# Side-chain edits to a nanobody against a Nocardia CHAP domain

The nanobody studied here covered a patch of a CHAP domain-containing protein from an unclassified Nocardia. The patch comprised a helical face, rich in aromatic side chains, and neighbouring loops bearing a tryptophan and charged and polar groups. All structures and outcomes were computed, so a mutant's rank reflects the predicted quality of its interface and not a measured affinity.

Target sequence: MEKRPYNISDAWCASFASWLWEKAGYKVNWTNKNYVPSIWSDAKRMGLAANAANAQPGDMIIFDWQGDGNPDHVGIVESVNGNSITTIEGNSSDAIRRNNYRVGTSSLVGVVKPPPAGTQAQNVAV

Starting nanobody: QVQLVESGGGLVQAEGSLRLSCLVSGDYDDYLFMGWYRQAPGKQREFVARIFFDGSISYADSVRGRFTISKDNSKKTLYLQMGSLQPEDTAVYYCRLVSFSSYWGQGTQVTVSS

Backbone model:
């Protein structure tokens, strides 16, 4: 069942997700760690983007609730049980909340995989 | 564990200024942001301003240019400098700290008369 975050315009979900990754020791040279479209664009360029069917604990999970092709929400995968994904999300109704989604939900854009331990992810072209 | 105590509220004339303070105590060395929210009678609590651990700041559109959020780490105090106050700014103002949990103060009343 799809659920829309209440406070999309009060966008601290990206800040929460990137902060949790920093605390976990994942090193990524984000263009803008506080902006979901920038996180997703960087993830694709860095080779960290994957299909939501490949979700694993620790991944970022990316949503497009507005359906306009511009990702607008992000959480962290906490657990996966079959096709059921449990997340922890900042700014879910202006709160930190655990939510549940199924793989195949139309608003799921994909996941961002943490870089390998001991590395820093950045754009490769330069 | 973390306690937040607001002060500095009161009655002020339109176009006036107030500075709100939020004293933070307890073990909170590792936080995402601190911020101010407000709730007018009969309305939902709304975001006013926040300052992230890295110093970046965000304001609600309704207060941008009139309010300034800041913190003094040595005094463990978060501030909201409110200028050009209008009657629609009348509300209970709440301090918030977000880490793995969300902590709220009890609020301080700001009343702006015309």
């Amino acid at each position: 069942m799809e659920k829309r975050p209440y406070n999309i315009s009060d966008a601290w979900c990206a800040s929460f997700a990137s902060w949790l990754w920093e605390k976990a020791g994942y090193k990524v040279n984000w263009t803008n760690k506080n902006y979901v479209p920038s996180i997703w664009s960087d993830a694709k360029r860095m080779g960290l983007a994957a299909n939501a069917a490949n979700a694993q604990p620790g991944d970022m999970i990316i949503f497009d609730w507005q359906g306009d092709g511009n990702p607008d929400h992000v959480g962290i995968v906490e657990s996966v049980n079959g096709n059921s994904i449990t997340t922890i999300e900042g700014n879910s109704s202006d709160a930190i909340r655990r939510n549940n989604y199924r793989v195949g939900t139309s608003s799921l854009v994909g996941v961002v995989k943490p870089p390998p331990a001991g590395t820093q992810a950045q754009n490769v072209a330069v | 564990q973390v306690q937040l105590v607001e002060s500095g509220g009161g009655l002020v004339q339109a176009e006036g200024s107030l500075r709100l303070s939020c004293l933070v105590s307890g073990d909170y060395d590792d936080y995402l942001f601190m911020g101010w929210y407000r709730q007018a009678p009969g309305k939902q609590r709304e975001f006013v301003a926040r300052i992230f651990f890295d110093g970046s700041i965000s304001y609600a559109d309704s207060v941008r240019g009139r309010f300034t959020i800041s913190k003094d780490n040595s005094k463990k105090t978060l501030y909201l400098q409110m200028g050009s106050l209008q009657p629609e700014d009348t509300a209970v103002y709440y301090c918030r700290l977000v880490s793995f949990s969300s902590y709220w103060g009890q609020g301080t009343q700001v009343t702006v008369s015309s």

Residues were numbered sequentially along each chain, without an antibody numbering scheme. Initially, binder L32, F33, F52, F53, V98 and F100 lay against the surface around target W12 and W19. Binder D30, R50, D54 and R96 formed salt bridges with target K23, D10, K33 and D94, respectively. Every edit was made in the binder, and each mutant was built from and compared with the incumbent, the best design up to that point.

## D30W

D30W ranked far lower than the starting design. In CDR1, the aspartate had rested against target K23 and paired with its charge. Tryptophan offered bulk without a countercharge, which may explain why the mutant could not be placed confidently on the target.

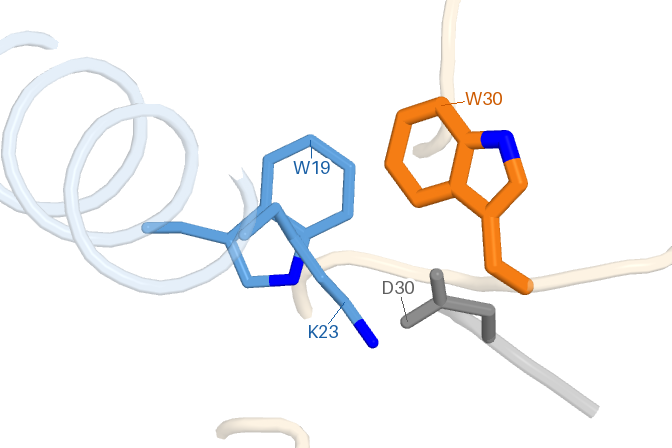
Binder D30W near target W19 and K23, with the old side chain gray, the new one orange and target residues blue, as in all close-ups. Dashes in these pictures mark polar contacts in a single prediction; the discussion ignores those that don't recur across predictions.

## L32D and R50V

Combining L32D with R50V gave a much lower rank and no reliable pose. The first edit put a charge where CDR1 leucine had contacted target W12, S15, F16 and W19. The second removed a CDR2 arginine that paired with target D10 and lay against W12. Either could have been responsible.

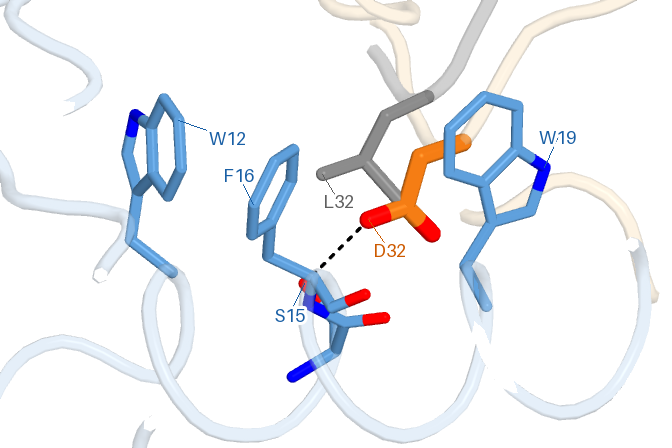
Binder L32D with target W12, S15, F16 and W19.

## F33M and R96F

The F33M and R96F mutant ranked lower. Binder F33 had packed against target W12, while R96 in CDR3 held target D94 through a salt bridge and a backbone hydrogen bond. Methionine lacked the ring and phenylalanine the charge, but the uncertain pose left their separate effects unresolved.

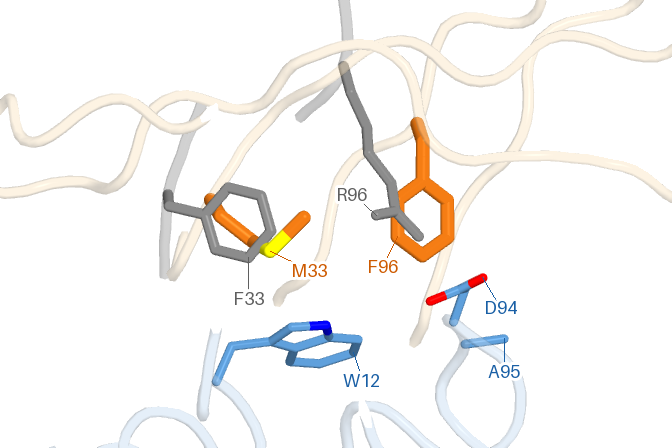
Binder R96F and F33M with target W12, D94 and A95.

## F53Y and S56F

F53Y and S56F, both in CDR2, ranked higher together and were carried forward. Tyrosine kept the contact with target W19 and added hydrogen bonds to target E22 and K33. Position 56 only grazed target N34 before and after, and binder D30 stopped packing against target K23. A hydroxyl reaching the charged rim of the aromatic patch was the likelier benefit, although it was not tested alone.

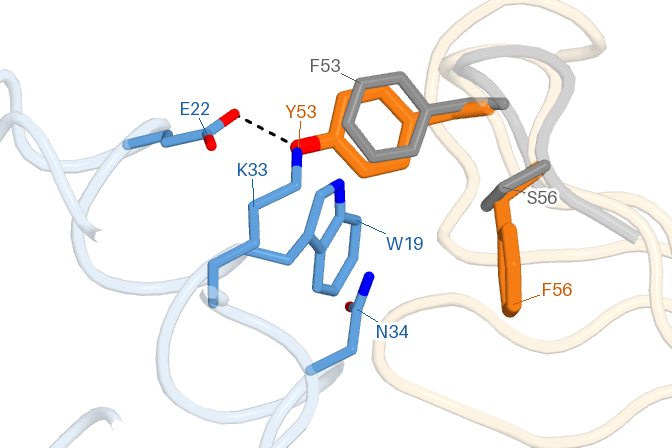
Binder F53Y and S56F with target W19, E22, K33 and N34.

## L32V

L32V ranked higher and became the incumbent. The shorter side chain gave up target W12 but retained S15, F16 and W19. Binder F56 and S99 gained contacts with target S9 and W19, respectively, and binder D54 exchanged its salt bridge to target K33 for a hydrogen bond to N34. A compact hydrophobic group may have let the surrounding loops settle more favourably.

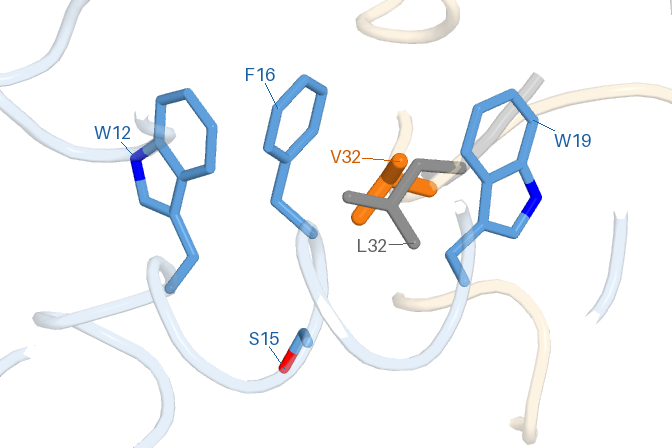
Binder L32V with target W12, S15, F16 and W19.

## F33L and R50M

With F33L and R50M, the design ranked far lower. Leucine still touched target W12, but methionine lay against target I8, whereas the incumbent's arginine had paired with D94. The pose shifted, separating binder F56 from target S9 and breaking the hydrogen bond from binder S58 to target D10. Losing a cation beside these acidic loops plausibly contributed, as might losing the ring.

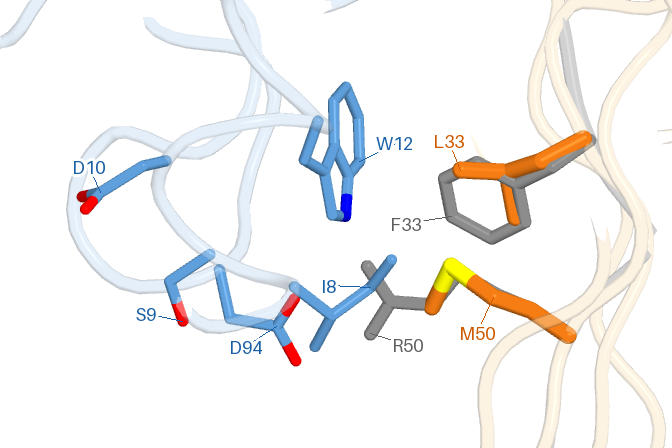
Binder R50M and F33L with target I8, S9, D10, W12 and D94.

## Y31I

Y31I, in CDR1, ranked much lower. The tyrosine's backbone had hydrogen-bonded to target W19, which isoleucine scarcely reached. Binder D30 and D54 gained contacts, but binder V32 lost target S15, R50 lost D94 and F56 lost S9. Because the missing hydrogen bond belonged to the backbone, the side chain may have mattered by shaping the loop.

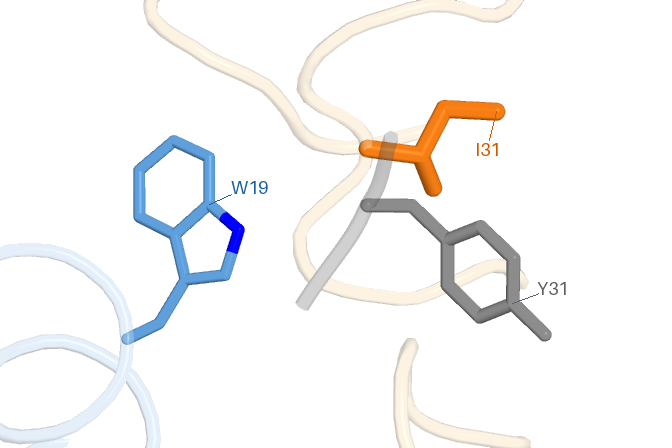
Binder Y31I beside target W19.

## F33K and V98F

Pairing F33K with V98F produced a far lower rank, without a trustworthy pose. Both original binder residues had contacted target W12, and V98 in CDR3 also reached I96. Burying a lysine or crowding in a phenylalanine could each have disrupted this nonpolar cluster.

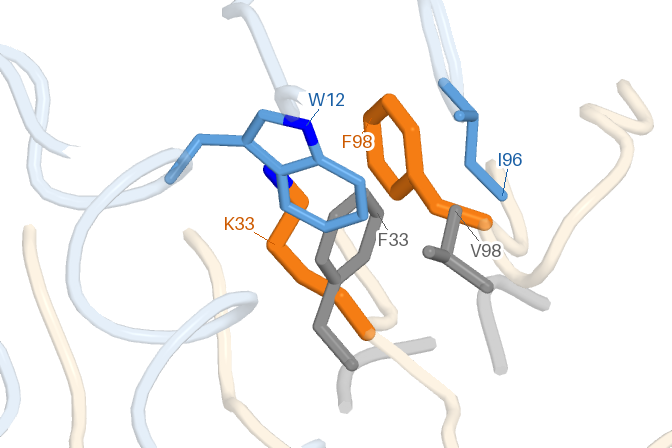
Binder V98F and F33K with target W12 and I96.

## Y31E

Y31E also ranked far below the incumbent. The backbone hydrogen bond to target W19 gave way to a marginal contact, and binder F56 left target S9. Since a charged and a hydrophobic replacement had fared alike, the loss of tyrosine itself seemed the likelier cause.

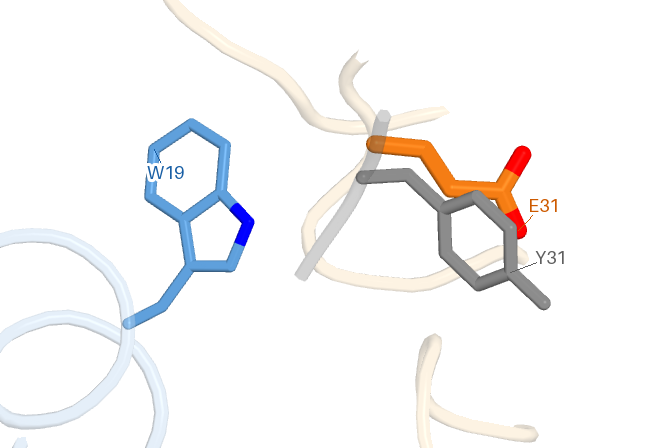
Binder Y31E beside target W19.

## V98F and S99I

The CDR3 edits V98F and S99I ranked much lower. Valine had fitted against target W12 and I96, and serine against W19; with both enlarged, no dependable pose emerged. Crowding was a plausible cause, though V98F had again been accompanied by another edit.

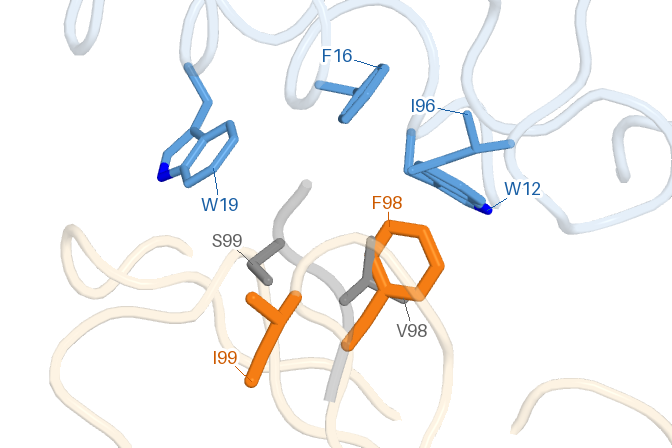
Binder V98F and S99I with target W12, F16, W19 and I96.

## F56L and V98Q

F56L with V98Q ranked higher, and both edits entered the incumbent. Leucine contacted target N34 in place of S9, while glutamine kept W12 and released I96. Binder Y53 gained a hydrogen bond to the backbone of target W19 and lost the one to K33, and binder S58 lost its bond to target D10. These exchanges did not clearly explain the gain or assign it to either edit.

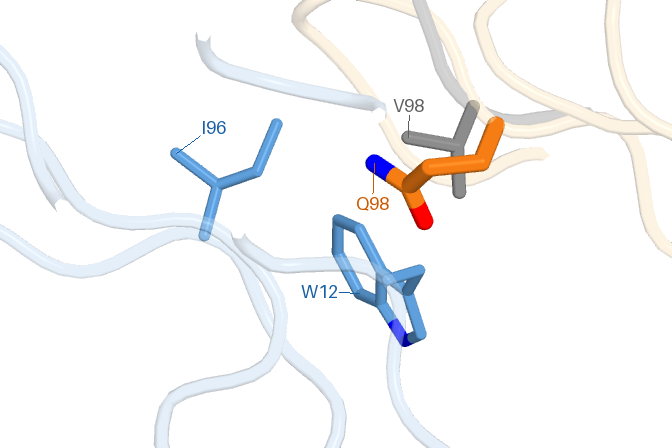
Binder V98Q with target W12 and I96.

## F33V and L56N

A far lower rank followed F33V and L56N, and the binder's placement became uncertain. Valine offered less surface than the ring that had met target W12, and asparagine replaced the leucine lying against target N34. Both edits reduced the nonpolar surface available for packing, a possible source of the decline.

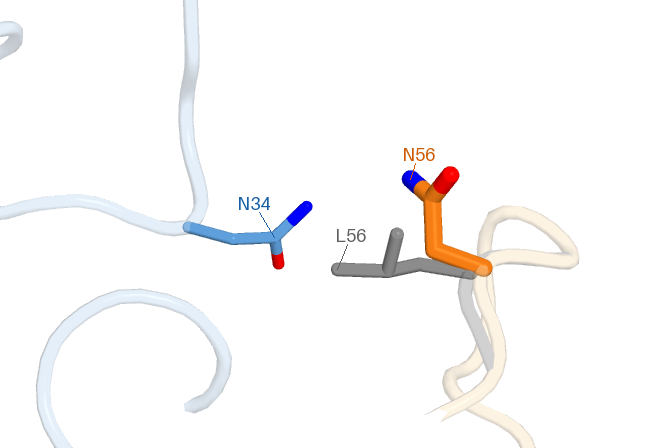
Binder L56N near target N34, with the mutant laid onto the earlier design's pose.

## V32A and Y53F

V32A and Y53F together ranked far lower. Alanine made no consistent target contact. In a shifted pose, binder F53, unable to form the tyrosine's hydrogen bonds, took over the valine's site on target S15, F16 and W19 and also touched W12. Binder Y31 traded its backbone hydrogen bond for packing against target F16, W19 and I96, while framework Y37 lost target D94. An underfilled site and a missing hydroxyl may both have encouraged the move.

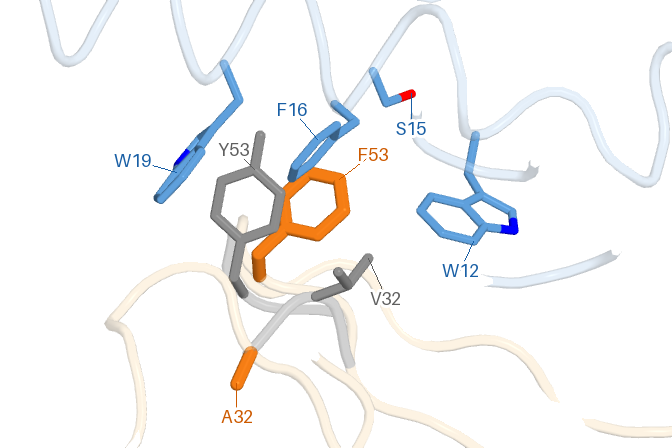
Binder Y53F and V32A with target W12, S15, F16 and W19, with the old binder laid onto the new pose.

## F33H and D54Y

The mutant carrying F33H and D54Y ranked much lower and had no well-defined pose. Histidine made the ring facing target W12 smaller and more polar. Tyrosine replaced a compact CDR2 aspartate that had touched target K33 and hydrogen-bonded to N34. Either mismatch might have sufficed.

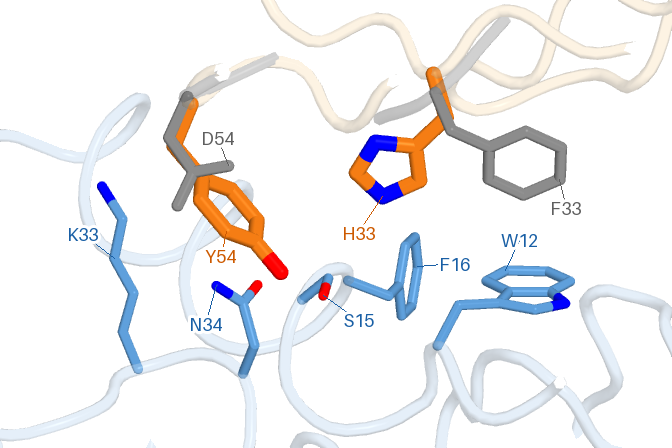
Binder D54Y and F33H with target W12, S15, F16, K33 and N34, with the mutant laid onto the earlier design's pose.

## V32T

V32T ranked far lower. Threonine preserved the valine's contacts with target S15, F16 and W19, and binder Q98 even gained target I96, so the contacts alone did not explain the result. The two side chains have nearly the same shape, suggesting that a hydroxyl was costly to bury against this aromatic surface.

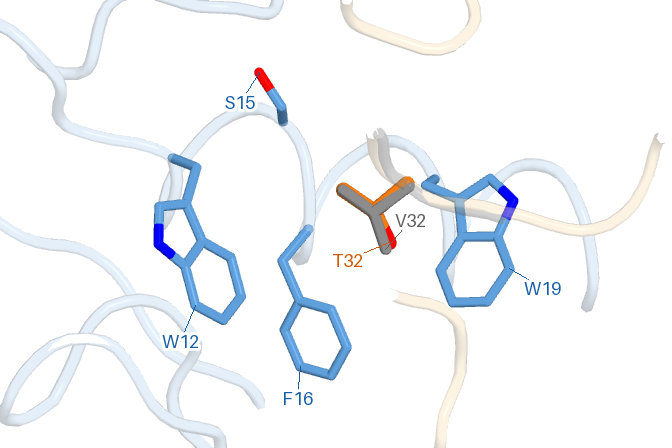
Binder V32T with target W12, S15, F16 and W19.

## F33N and F52Y

F33N plus F52Y ranked far beneath the incumbent, with no pose predicted confidently. Binder F33 and, in CDR2, F52 had both contacted target W12, the latter also reaching S15. Each edit introduced a polar group, which may have been poorly accommodated around the tryptophan.

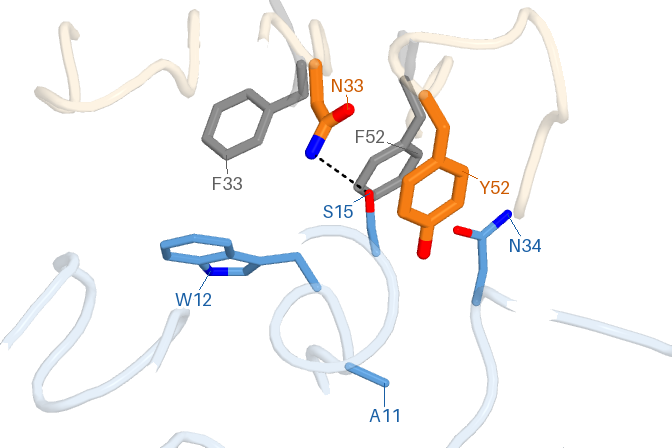
Binder F52Y and F33N with target A11, W12, S15 and N34.

## R96F and Q98V

Introducing R96F and Q98V left the design ranked much lower. Both new side chains contacted target W12, but the bonds from binder R96 and Y37 to target D94 vanished, and binder F52 lost W12. New contacts from binder R50, Y53 and S102 to target D10, K33 and I96, respectively, did not compensate. As valine had occupied position 98 in earlier incumbents, removing the arginine was probably the larger cost.

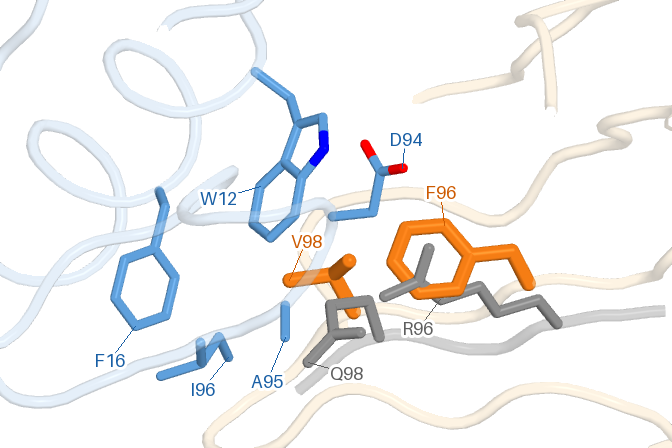
Binder R96F and Q98V with target W12, F16, D94, A95 and I96.

## Y59G

Y59G ranked about level with the incumbent and was not adopted. Neither residue at this CDR2 position made sustained contact with the target, consistent with a side chain outside the interface.

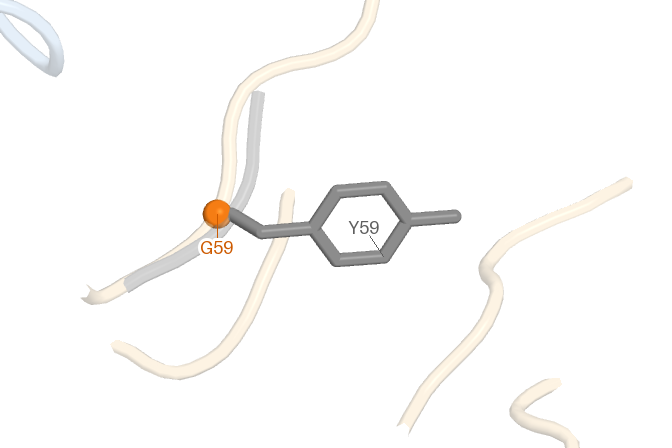
Binder Y59G, with no target residue close enough to be drawn.

## R50Y and Y53H

R50Y with Y53H ranked far lower. The new tyrosine lay against target W12, replacing the arginine's hydrogen bond to the backbone of D10. Histidine kept no stable contact, whereas binder Y53 had engaged target W19, E22 and K33; its shorter reach may have been inadequate. A new hydrogen bond from binder D30 to target W19 did not offset the combined losses.

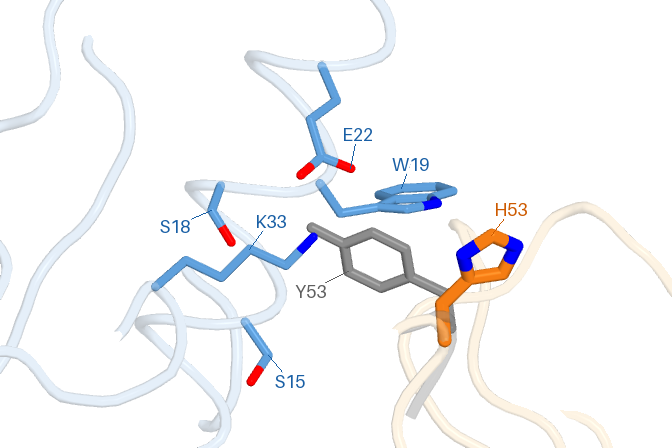
Binder Y53H with target S15, S18, W19, E22 and K33.

## The resulting design and the target's preferences

The best design overall carried L32V, F53Y, S56L (by way of phenylalanine) and V98Q. It ranked far higher than the start, although its interface was predicted with only moderate confidence.

Final nanobody: QVQLVESGGGLVQAEGSLRLSCLVSGDYDDYVFMGWYRQAPGKQREFVARIFYDGLISYADSVRGRFTISKDNSKKTLYLQMGSLQPEDTAVYYCRLQSFSSYWGQGTQVTVSS

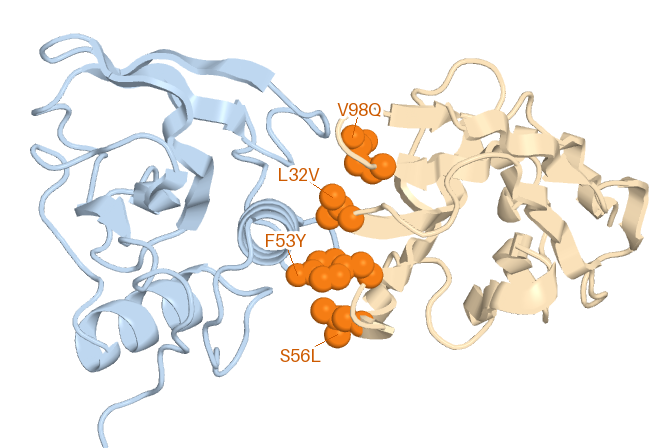
The whole final complex, with the target pale blue, the binder pale orange and side chains that differ from the start as orange spheres.

The predictions favoured a closely fitted, largely nonpolar centre. Against target S15, F16 and W19, binder position 32 did best with valine, which outranked both the larger leucine and the polar threonine. Target W12 was covered by binder F33, F52 and Q98, and W19 by S99 and F100. Every mutant that replaced F33 ranked lower, though each also carried another edit. Single edits supported keeping binder Y31, whose backbone bonded to target W19.

Around this centre, the predictions favoured complementary polar groups: binder D30 opposite target K23, Y53 reaching W19 and E22, D54 with L56 beside N34, and R50, R96 and Y37 facing the acidic loops at D10 and D94. Apart from D30, these preferences rested on paired edits or modelled contacts alone. The changes to avoid, by the same predictions, were polar groups at position 32 and, less certainly, at 33 and 52, added bulk at 98 and 99, and the removal of charged partners for target K23, D10 and D94.